The target was a DUF4369 domain-containing protein from a Saprospiraceae bacterium.

Target sequence: MKTIILIILTIIALGCTRKNNVHIEDQDKIIVNKNYIFCNCVFQANKRLGIEQIDNNKKIKLDGSSEVYFINEGFSIDFDEEYEFVSNYLDSLENSGSFKSYNDNSLILAKCLALYNSEKLNRFVRKQIDLNDAIK

Starting nanobody, numbered sequentially rather than by an antibody scheme: QVQLVETGGGLVQPGGSLKLSCAASGSDISNYIMGWYRQAPGKQRELVATMFRNGSPKSEDSVKGRFTISRDNAKNTVYLQMNSLKPEDTAVYYCNAPSGPFFGLDYWGQGTQVTVSS

A model of the two together, with the target as the first chain:
């Protein structure tokens, strides 16, 4: 029947796969490296909540957004140094008692957005980029 | 895949010492930023010490001067030497290895209980 054939062809033609083709432009190395550090901030802050149950050599799958920025040509920070920078930031928040919720909720995004918008992070990223450019 | 096994926990009197071990298999631990965390009942998980990939150790302020992290690459093992133990050090101690620079995978051991009590 012509109608059945047309429906089948329409269904096949409507089948599609969507891909997110948005890439971070290489022109702004500062933004790429800040975005990577934001992902690390969320990662480390989440580990300090202890909400995951750790059992028998667990491999925990987490958000993988840092990969988008790590593979960008503008990525240029040292993993150990940025990891320590983030860890020290989170320690300073714990010591000062900053970011308390009314209901004891986690404020991970607020903590990490405060870092993201800070001049301290801008200076750290600029320094890391300059060091990487100096060694080629 | 890396697998982590903590050993060396137990019951100890105040002022005593323990040495925790975290034996790794499946990958070279020198490629990871290794961490010791602890969690006491009803509390958040606390970072205790970090071993960076370049071999630099760091102890957090709460245990500075008493706890020391070290690494033996030949044995693929990270240690936590705990001295001058106090009742507030009582917790389950966990070894941790985040998966490289991607943060999408996080490896943990099963934990080892440390109890400081008279």
């Amino acid at each position: 029947m012509k109608t059945i054939i047309l429906i089948i062809l329409t269904i096949i033609a409507l089948g599609c796969t969507r891909k997110n083709n948005v890439h971070i432009e290489d022109q702004d190395k500062i933004i790429v490296n800040k975005n990577y550090i934001f992902c690390n901030c969320v990662f480390q802050a989440n580990k300090r909540l202890g909400i995951e149950q750790i059992d028998n050599n667990k491999k925990i799958k987490l958000d993988g957004s840092s990969e988008v920025y790590f593979i960008n040509e503008g990525f240029s920070i040292d993993f150990d140094e940025e990891y320590e920078f983030v860890s020290n930031y989170l320690d300073s928040l714990e010591n000062s008692g900053s970011f308390k919720s009314y209901n004891d909720n986690s404020l991970i995004l607020a903590k990490c957005l405060a870092l993201y918008n800070s001049e301290k992070l801008n200076r750290f990223v600029r320094k890391q980029i300059d060091l990487n450019d100096a060694i080629k | 895949q890396v697998q982590l096994v903590e050993t060396g926990g137990g019951l100890v009197q105040p002022g005593g010492s323990l040495k925790l071990s975290c034996a790794a298999s499946g990958s070279d631990i020198s490629n990871y930023i290794m961490g010791w965390y602890r969690q006491a009942p009803g509390k958040q998980r606390e970072l205790v010490a970090t071993m960076f990939r370049n071999g630099s150790p760091k102890s957090e302020d709460s245990v500075k001067g008493r706890f020391t992290i070290s690494r033996d690459n030949a044995k693929n093992t990270v240690y936590l030497q705990m001295n001058s133990l106090k009742p507030e050090d009582t917790a389950v101690y966990y070894c941790n290895a985040p998966s490289g620079p991607f943060f999408g995978l996080d490896y943990w051991g099963q934990g080892t209980q440390v109890t400081v009590s008279s």

All structures and binding outcomes described here were computed, and none was measured experimentally.

## Trial 1: I33→T and F52→W

All told, the variant with I33→T and F52→W was predicted to bind the target far more weakly. In the starting design, I33 of CDR1 had rested against the target's F79, D80 and Y83, and F52 of CDR2 against its D80 and E84. The variant could not be placed reliably. Either a small, polar threonine or a bulky tryptophan might have spoiled this shared surface, and both edits were discarded.

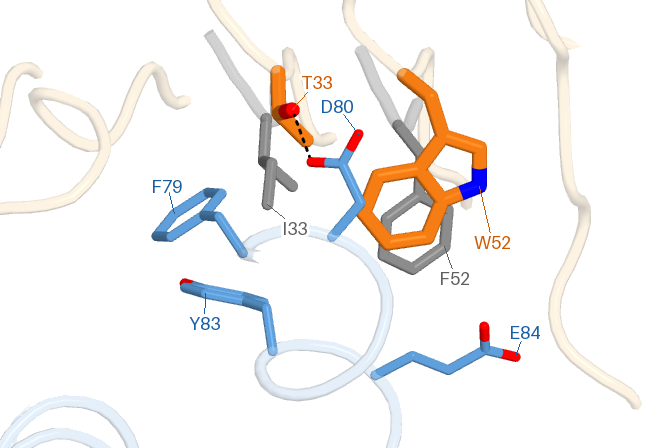
I33→T and F52→W beside the target's F79, D80, Y83 and E84, with old side chains in gray, new ones in orange and target residues in blue. Each close-up shows one of several predicted models, with close polar atoms joined by dashes; the text goes by what most predictions agree on, which may be fewer bonds.

## Trial 2: F52→Y and S99→G

The model suggested that F52→Y with S99→G left affinity higher than before. Tyrosine kept the contacts with the target's D80 and E84 and also reached its Y83, plausibly because a hydroxyl-bearing ring suits this partly polar helix face. Position 99, in CDR3, had no consistent contact as either residue, although glycine may have eased the loop's bend. Neither edit could be credited alone, and both entered the working design.

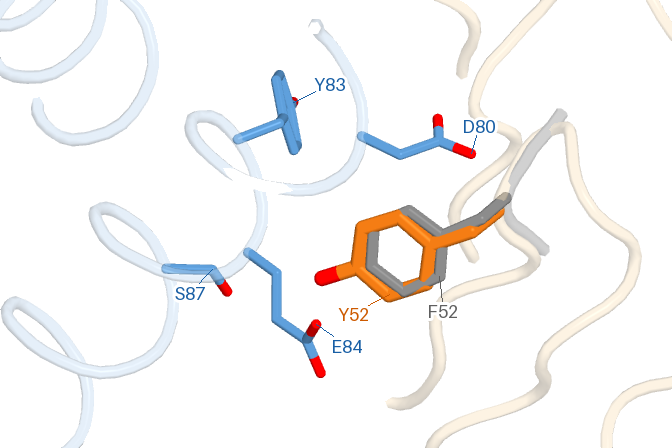
F52→Y beside the target's D80, Y83, E84 and S87.

## Trial 3: K58→R and Y107→W

Carrying K58→R and Y107→W, the binder was expected to attach less firmly. Arginine in CDR2 reproduced lysine's hydrogen bond to the target's N88 and salt bridge to its D91. In CDR3, tryptophan lost the contact that tyrosine had made with the target's K59. The binder's D106 also stopped packing against the target's K47, while its Q110 met the target's N56. The losses lay near position 107, but that edit was not isolated, and neither was kept.

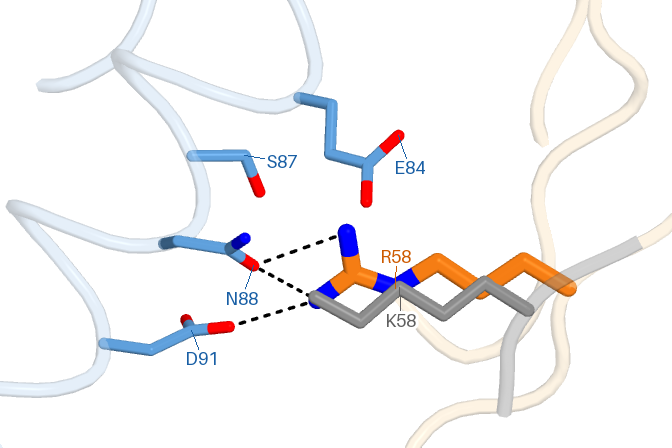
K58→R beside the target's E84, S87, N88 and D91.

## Trial 4: Y52→F and D106→S

The variant combining Y52→F and D106→S looked, in the prediction, like a much worse binder than the working design. D106 in CDR3 had lain against the target's F43 and K47, forming a salt bridge with K47 and a backbone hydrogen bond with I60. No dependable arrangement emerged for the variant. Since the starting design had accommodated F52, the missing negative charge was the likelier, though unproven, cause. Both edits were dropped.

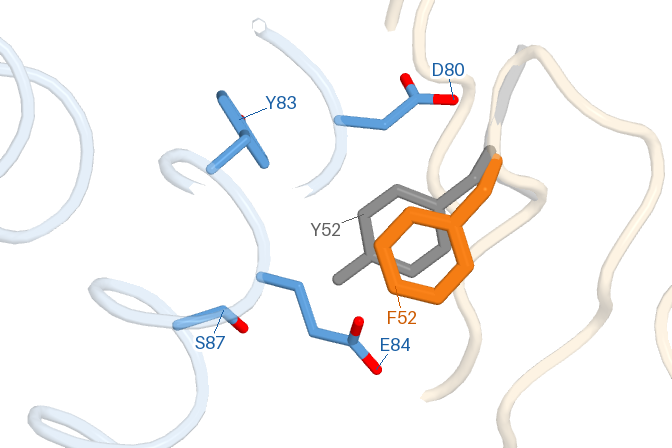
Y52→F, overlaid on the earlier design's pose, near the target's D80, Y83, E84 and S87.

## Trial 5: F103→L

Introducing F103→L into CDR3 raised the binder's predicted affinity. Phenylalanine had sat among the target's Y36, C39, N40, F43, S66, F79 and Y83. Leucine gave up C39, Y83 and a backbone hydrogen bond to S66, but still lay against the others. The contacts alone did not explain the gain; perhaps a smaller hydrophobic side chain fitted this aromatic-lined pocket with less strain. The edit joined the working design.

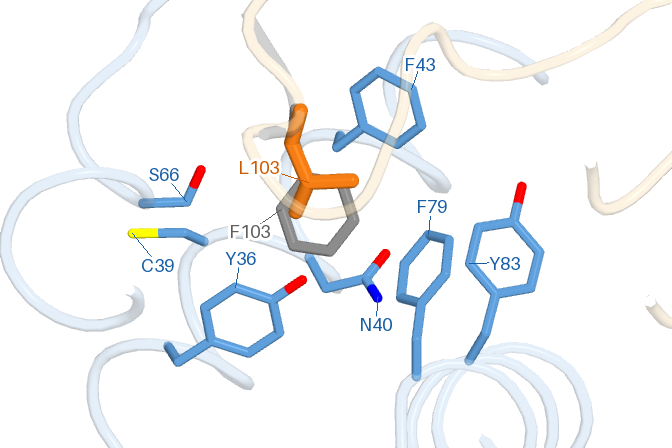
F103→L among the target's Y36, C39, N40, F43, S66, F79 and Y83.

## Trial 6: Y52→I and G104→S

With Y52→I and G104→S, the modelled binder appeared to bind far less tightly. Serine in CDR3 preserved glycine's backbone hydrogen bond with the target's L62 and added a hydrogen bond to its E67. Isoleucine, however, retained only D80 of tyrosine's target partners. The binder's I33 and N54 also lost their contacts with D80, and its R53 lost a salt bridge to the target's D78. This suggested loosening around CDR2, although either edit could have contributed, and both were set aside.

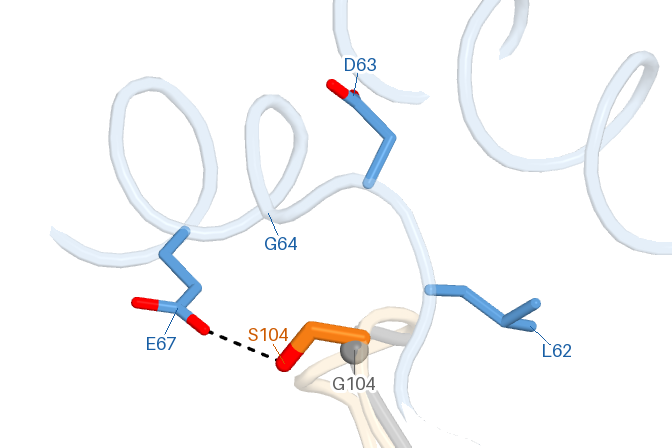
G104→S beside the target's L62, D63, G64 and E67.

## Trial 7: P98→V

All told, the P98→V variant was predicted to bind about as strongly as the working design. Like proline, valine in CDR3 lay against the target's F43 and Y83, and it also reached F79, while the binder's P101 gained the target's F75. In exchange, the binder's R53, L103 and G104 lost their respective contacts with the target's D78, Y36 and L62. Gains and losses apparently balanced, and proline stayed.

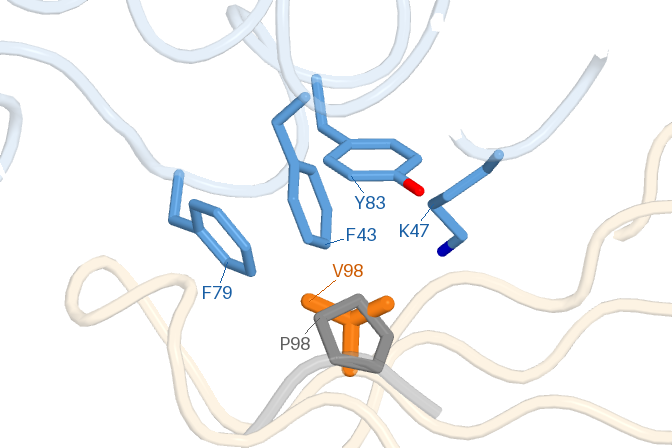
P98→V beside the target's F43, K47, F79 and Y83.

## Trial 8: I33→W and F102→L

The model suggested that I33→W with F102→L left affinity far lower than before, and it found no trustworthy binding position. Tryptophan may have crowded the target's F79, D80 and Y83, where isoleucine had fitted. Alternatively, leucine may have been too short to replace F102 of CDR3 against the target's E67 and F70. Neither edit was carried forward.

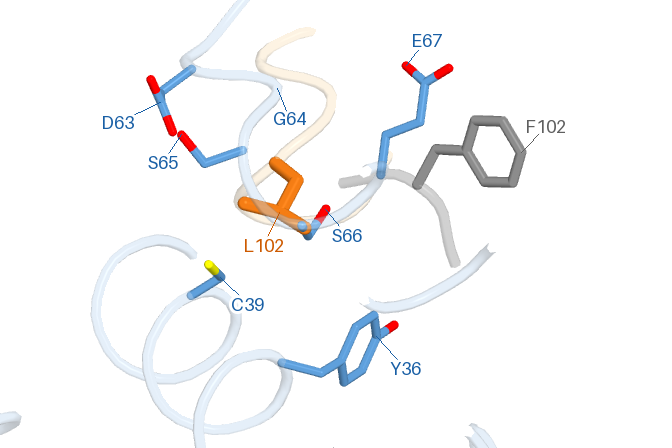
F102→L, overlaid on the earlier design's pose, near the target's Y36, C39, S66 and E67.

## Trial 9: L105→R

Carrying L105→R, the binder was expected to attach much less firmly. Leucine in CDR3 had rested against K59 and K61 on a target strand, where the lysines' hydrocarbon stems can offer a nonpolar surface. The variant had no well-defined placement. Arginine probably made a poorer partner for those stems while bringing positive charge close to their positive tips. Leucine was retained.

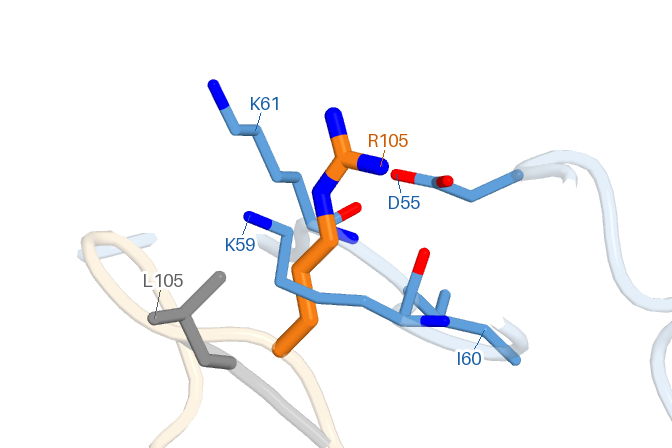
L105→R, overlaid on the earlier design's pose, near the target's D55, K59, I60 and K61.

## Trial 10: N54→R and L105→N

The variant with N54→R and L105→N looked like a far worse binder in the prediction. Arginine in CDR2 kept the backbone hydrogen bond to the target's D80 and added salt bridges to D80 and E84. Asparagine at 105 still touched the target's K59 but no longer its K61. The result was consistent with a need for hydrophobic bulk at 105, but left the effect of the new salt bridges unresolved. Both edits were rejected.

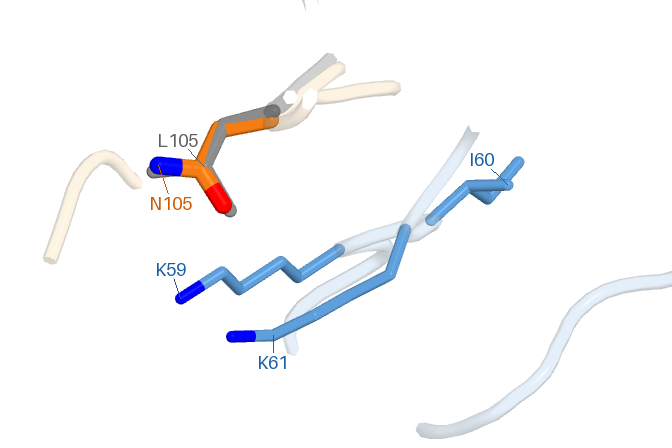
L105→N beside the target's K59, I60 and K61.

## Trial 11: L103→F and D106→P

Introducing L103→F and D106→P sharply lowered the predicted affinity, and the variant's placement was uncertain. The first edit reversed the gain of trial 5, though phenylalanine had previously fitted the pocket. Proline at 106 removed the charge that paired with the target's K47 and, lacking an amide hydrogen, may have disturbed the backbone pairing with its I60. It was the stronger suspect without being tested alone, and neither edit was adopted.

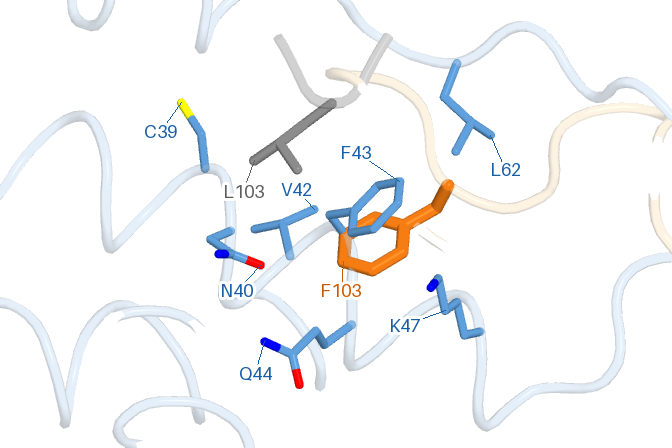
L103→F, overlaid on the earlier design's pose, near the target's C39, N40, F43 and K47.

## Trial 12: L103→Q and Y107→Q

With L103→Q and Y107→Q, the modelled binder appeared to bind much less tightly, and no credible complex was obtained. Glutamine at 103 would have brought a polar amide among the target's Y36, F43 and F79, while at 107 it removed the ring that had lain against the target's K59. Either change could have been costly, and the working design stood.

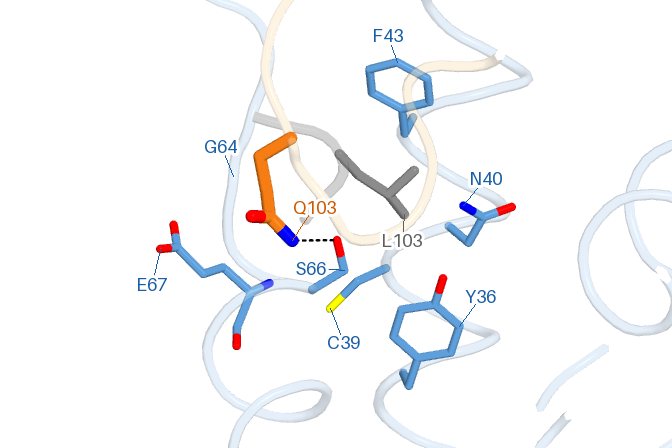
L103→Q among the target's Y36, C39, N40, F43 and S66.

## Trial 13: Y52→S and Y107→F

All told, the variant with Y52→S and Y107→F was predicted to bind far more weakly, and its position on the target was unresolved. Serine was probably too small to span the target's D80, Y83 and E84 as tyrosine had. Phenylalanine at 107 preserved a ring for the target's K59 and was the milder change, but the role of the lost hydroxyl could not be separated. Both tyrosines were kept.

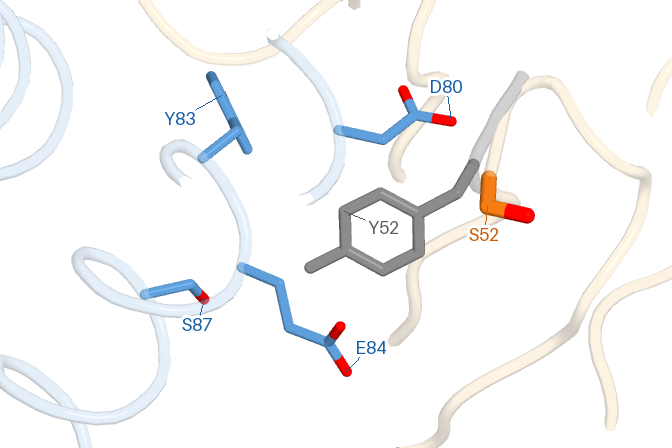
Y52→S, overlaid on the earlier design's pose, near the target's D80, Y83, E84 and S87.

## Trial 14: G100→R and L103→T

The model suggested that G100→R with L103→T left affinity much lower than before, and it could not dock the variant convincingly. G100 in CDR3 had only grazed the target's F79, and arginine there may have crowded the interface or restricted the loop. Threonine, shorter and more polar than leucine, may have underfilled the pocket at 103. Neither edit was retained.

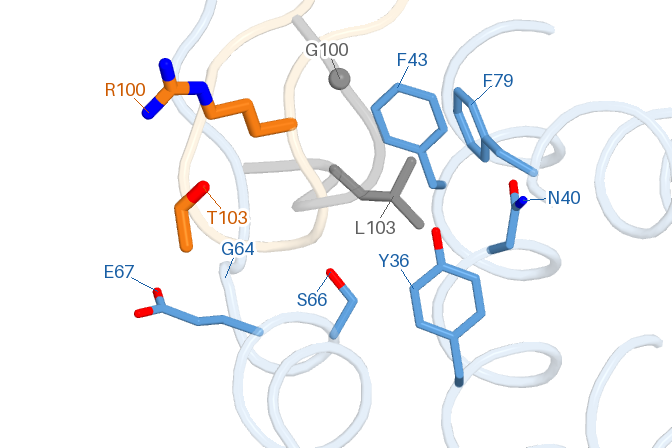
G100→R and L103→T, overlaid on the earlier design's pose, near the target's Y36, N40, F43, S66 and F79.

## Trial 15: F102→M

Carrying F102→M, the binder was expected to attach with about equal firmness. Methionine lay against the target's E67 and F70, as phenylalanine had, and the position gained a backbone hydrogen bond to the target's S66. A long, flexible hydrophobic side chain thus seemed able to stand in for the ring. With no clear advantage, the edit was not taken up.

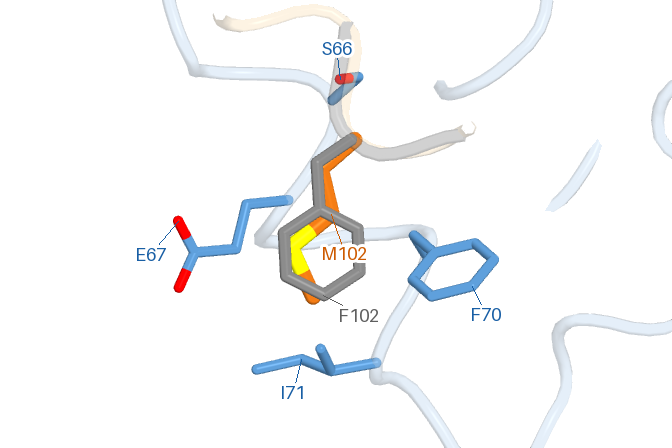
F102→M beside the target's S66, E67, F70 and I71.

## Trial 16: P101→W

The P101→W variant looked, by prediction, like a far worse binder than the working design. Proline in CDR3 had nestled against the target's F70 and F79, with a backbone hydrogen bond to its Y36; tryptophan held no lasting contact. In the framework, the binder's L47 left the target's R48, and its R45 gained a hydrogen bond to the backbone of the target's E52. Proline's compact, rigid ring had probably helped seat the loop, and it was kept.

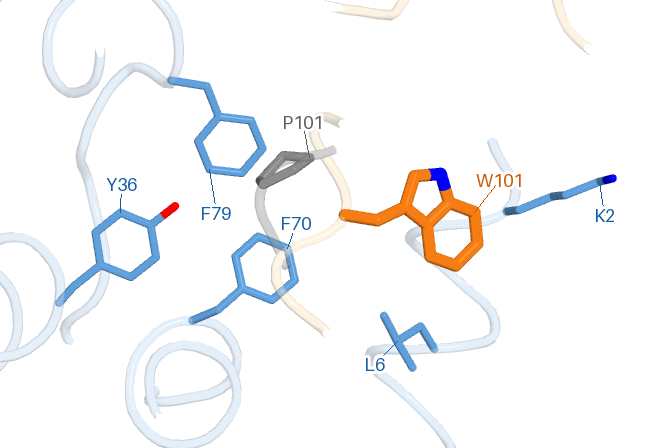
P101→W with the target's Y36, F70 and F79.

## The resulting design and the target's preferences

The best design was that of trial 5, carrying F52→Y, S99→G and F103→L. It was predicted to bind far more strongly than the starting nanobody, although confidence in its interface was only moderate.

Final sequence: QVQLVETGGGLVQPGGSLKLSCAASGSDISNYIMGWYRQAPGKQRELVATMYRNGSPKSEDSVKGRFTISRDNAKNTVYLQMNSLKPEDTAVYYCNAPGGPFLGLDYWGQGTQVTVSS

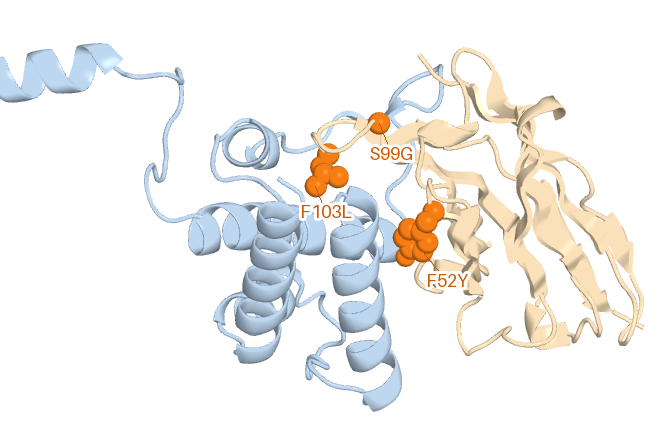
The whole final complex, with the target in pale blue, the binder in pale orange and side chains that differ from the start as orange spheres.

The predictions favored a largely hydrophobic CDR3 against the target's aromatic helical surface: proline or valine at 98, proline at 101, phenylalanine or methionine at 102, and leucine at 103. Along the target's K58–L62 stretch, the binder's G104, D106 and W108 supplied backbone hydrogen bonds, while L105 and Y107 covered lysines and D106 paired with the target's K47.

On the acidic helix around the target's D80, the favored combination was isoleucine at 33 and tyrosine at 52, supported by R53 and N54. The binder's K58 provided a positive partner for the target's D91.

The predictions argued most directly against tryptophan at 101 and arginine at 105. Paired edits also cautioned, less conclusively, against polar residues at 103 or 105, loss of the acid at 106, nonaromatic residues at 52, and replacement of I33 or Y107. Overall, they favored well-fitted side chains and preserved charge pairing over additional bulk or contacts.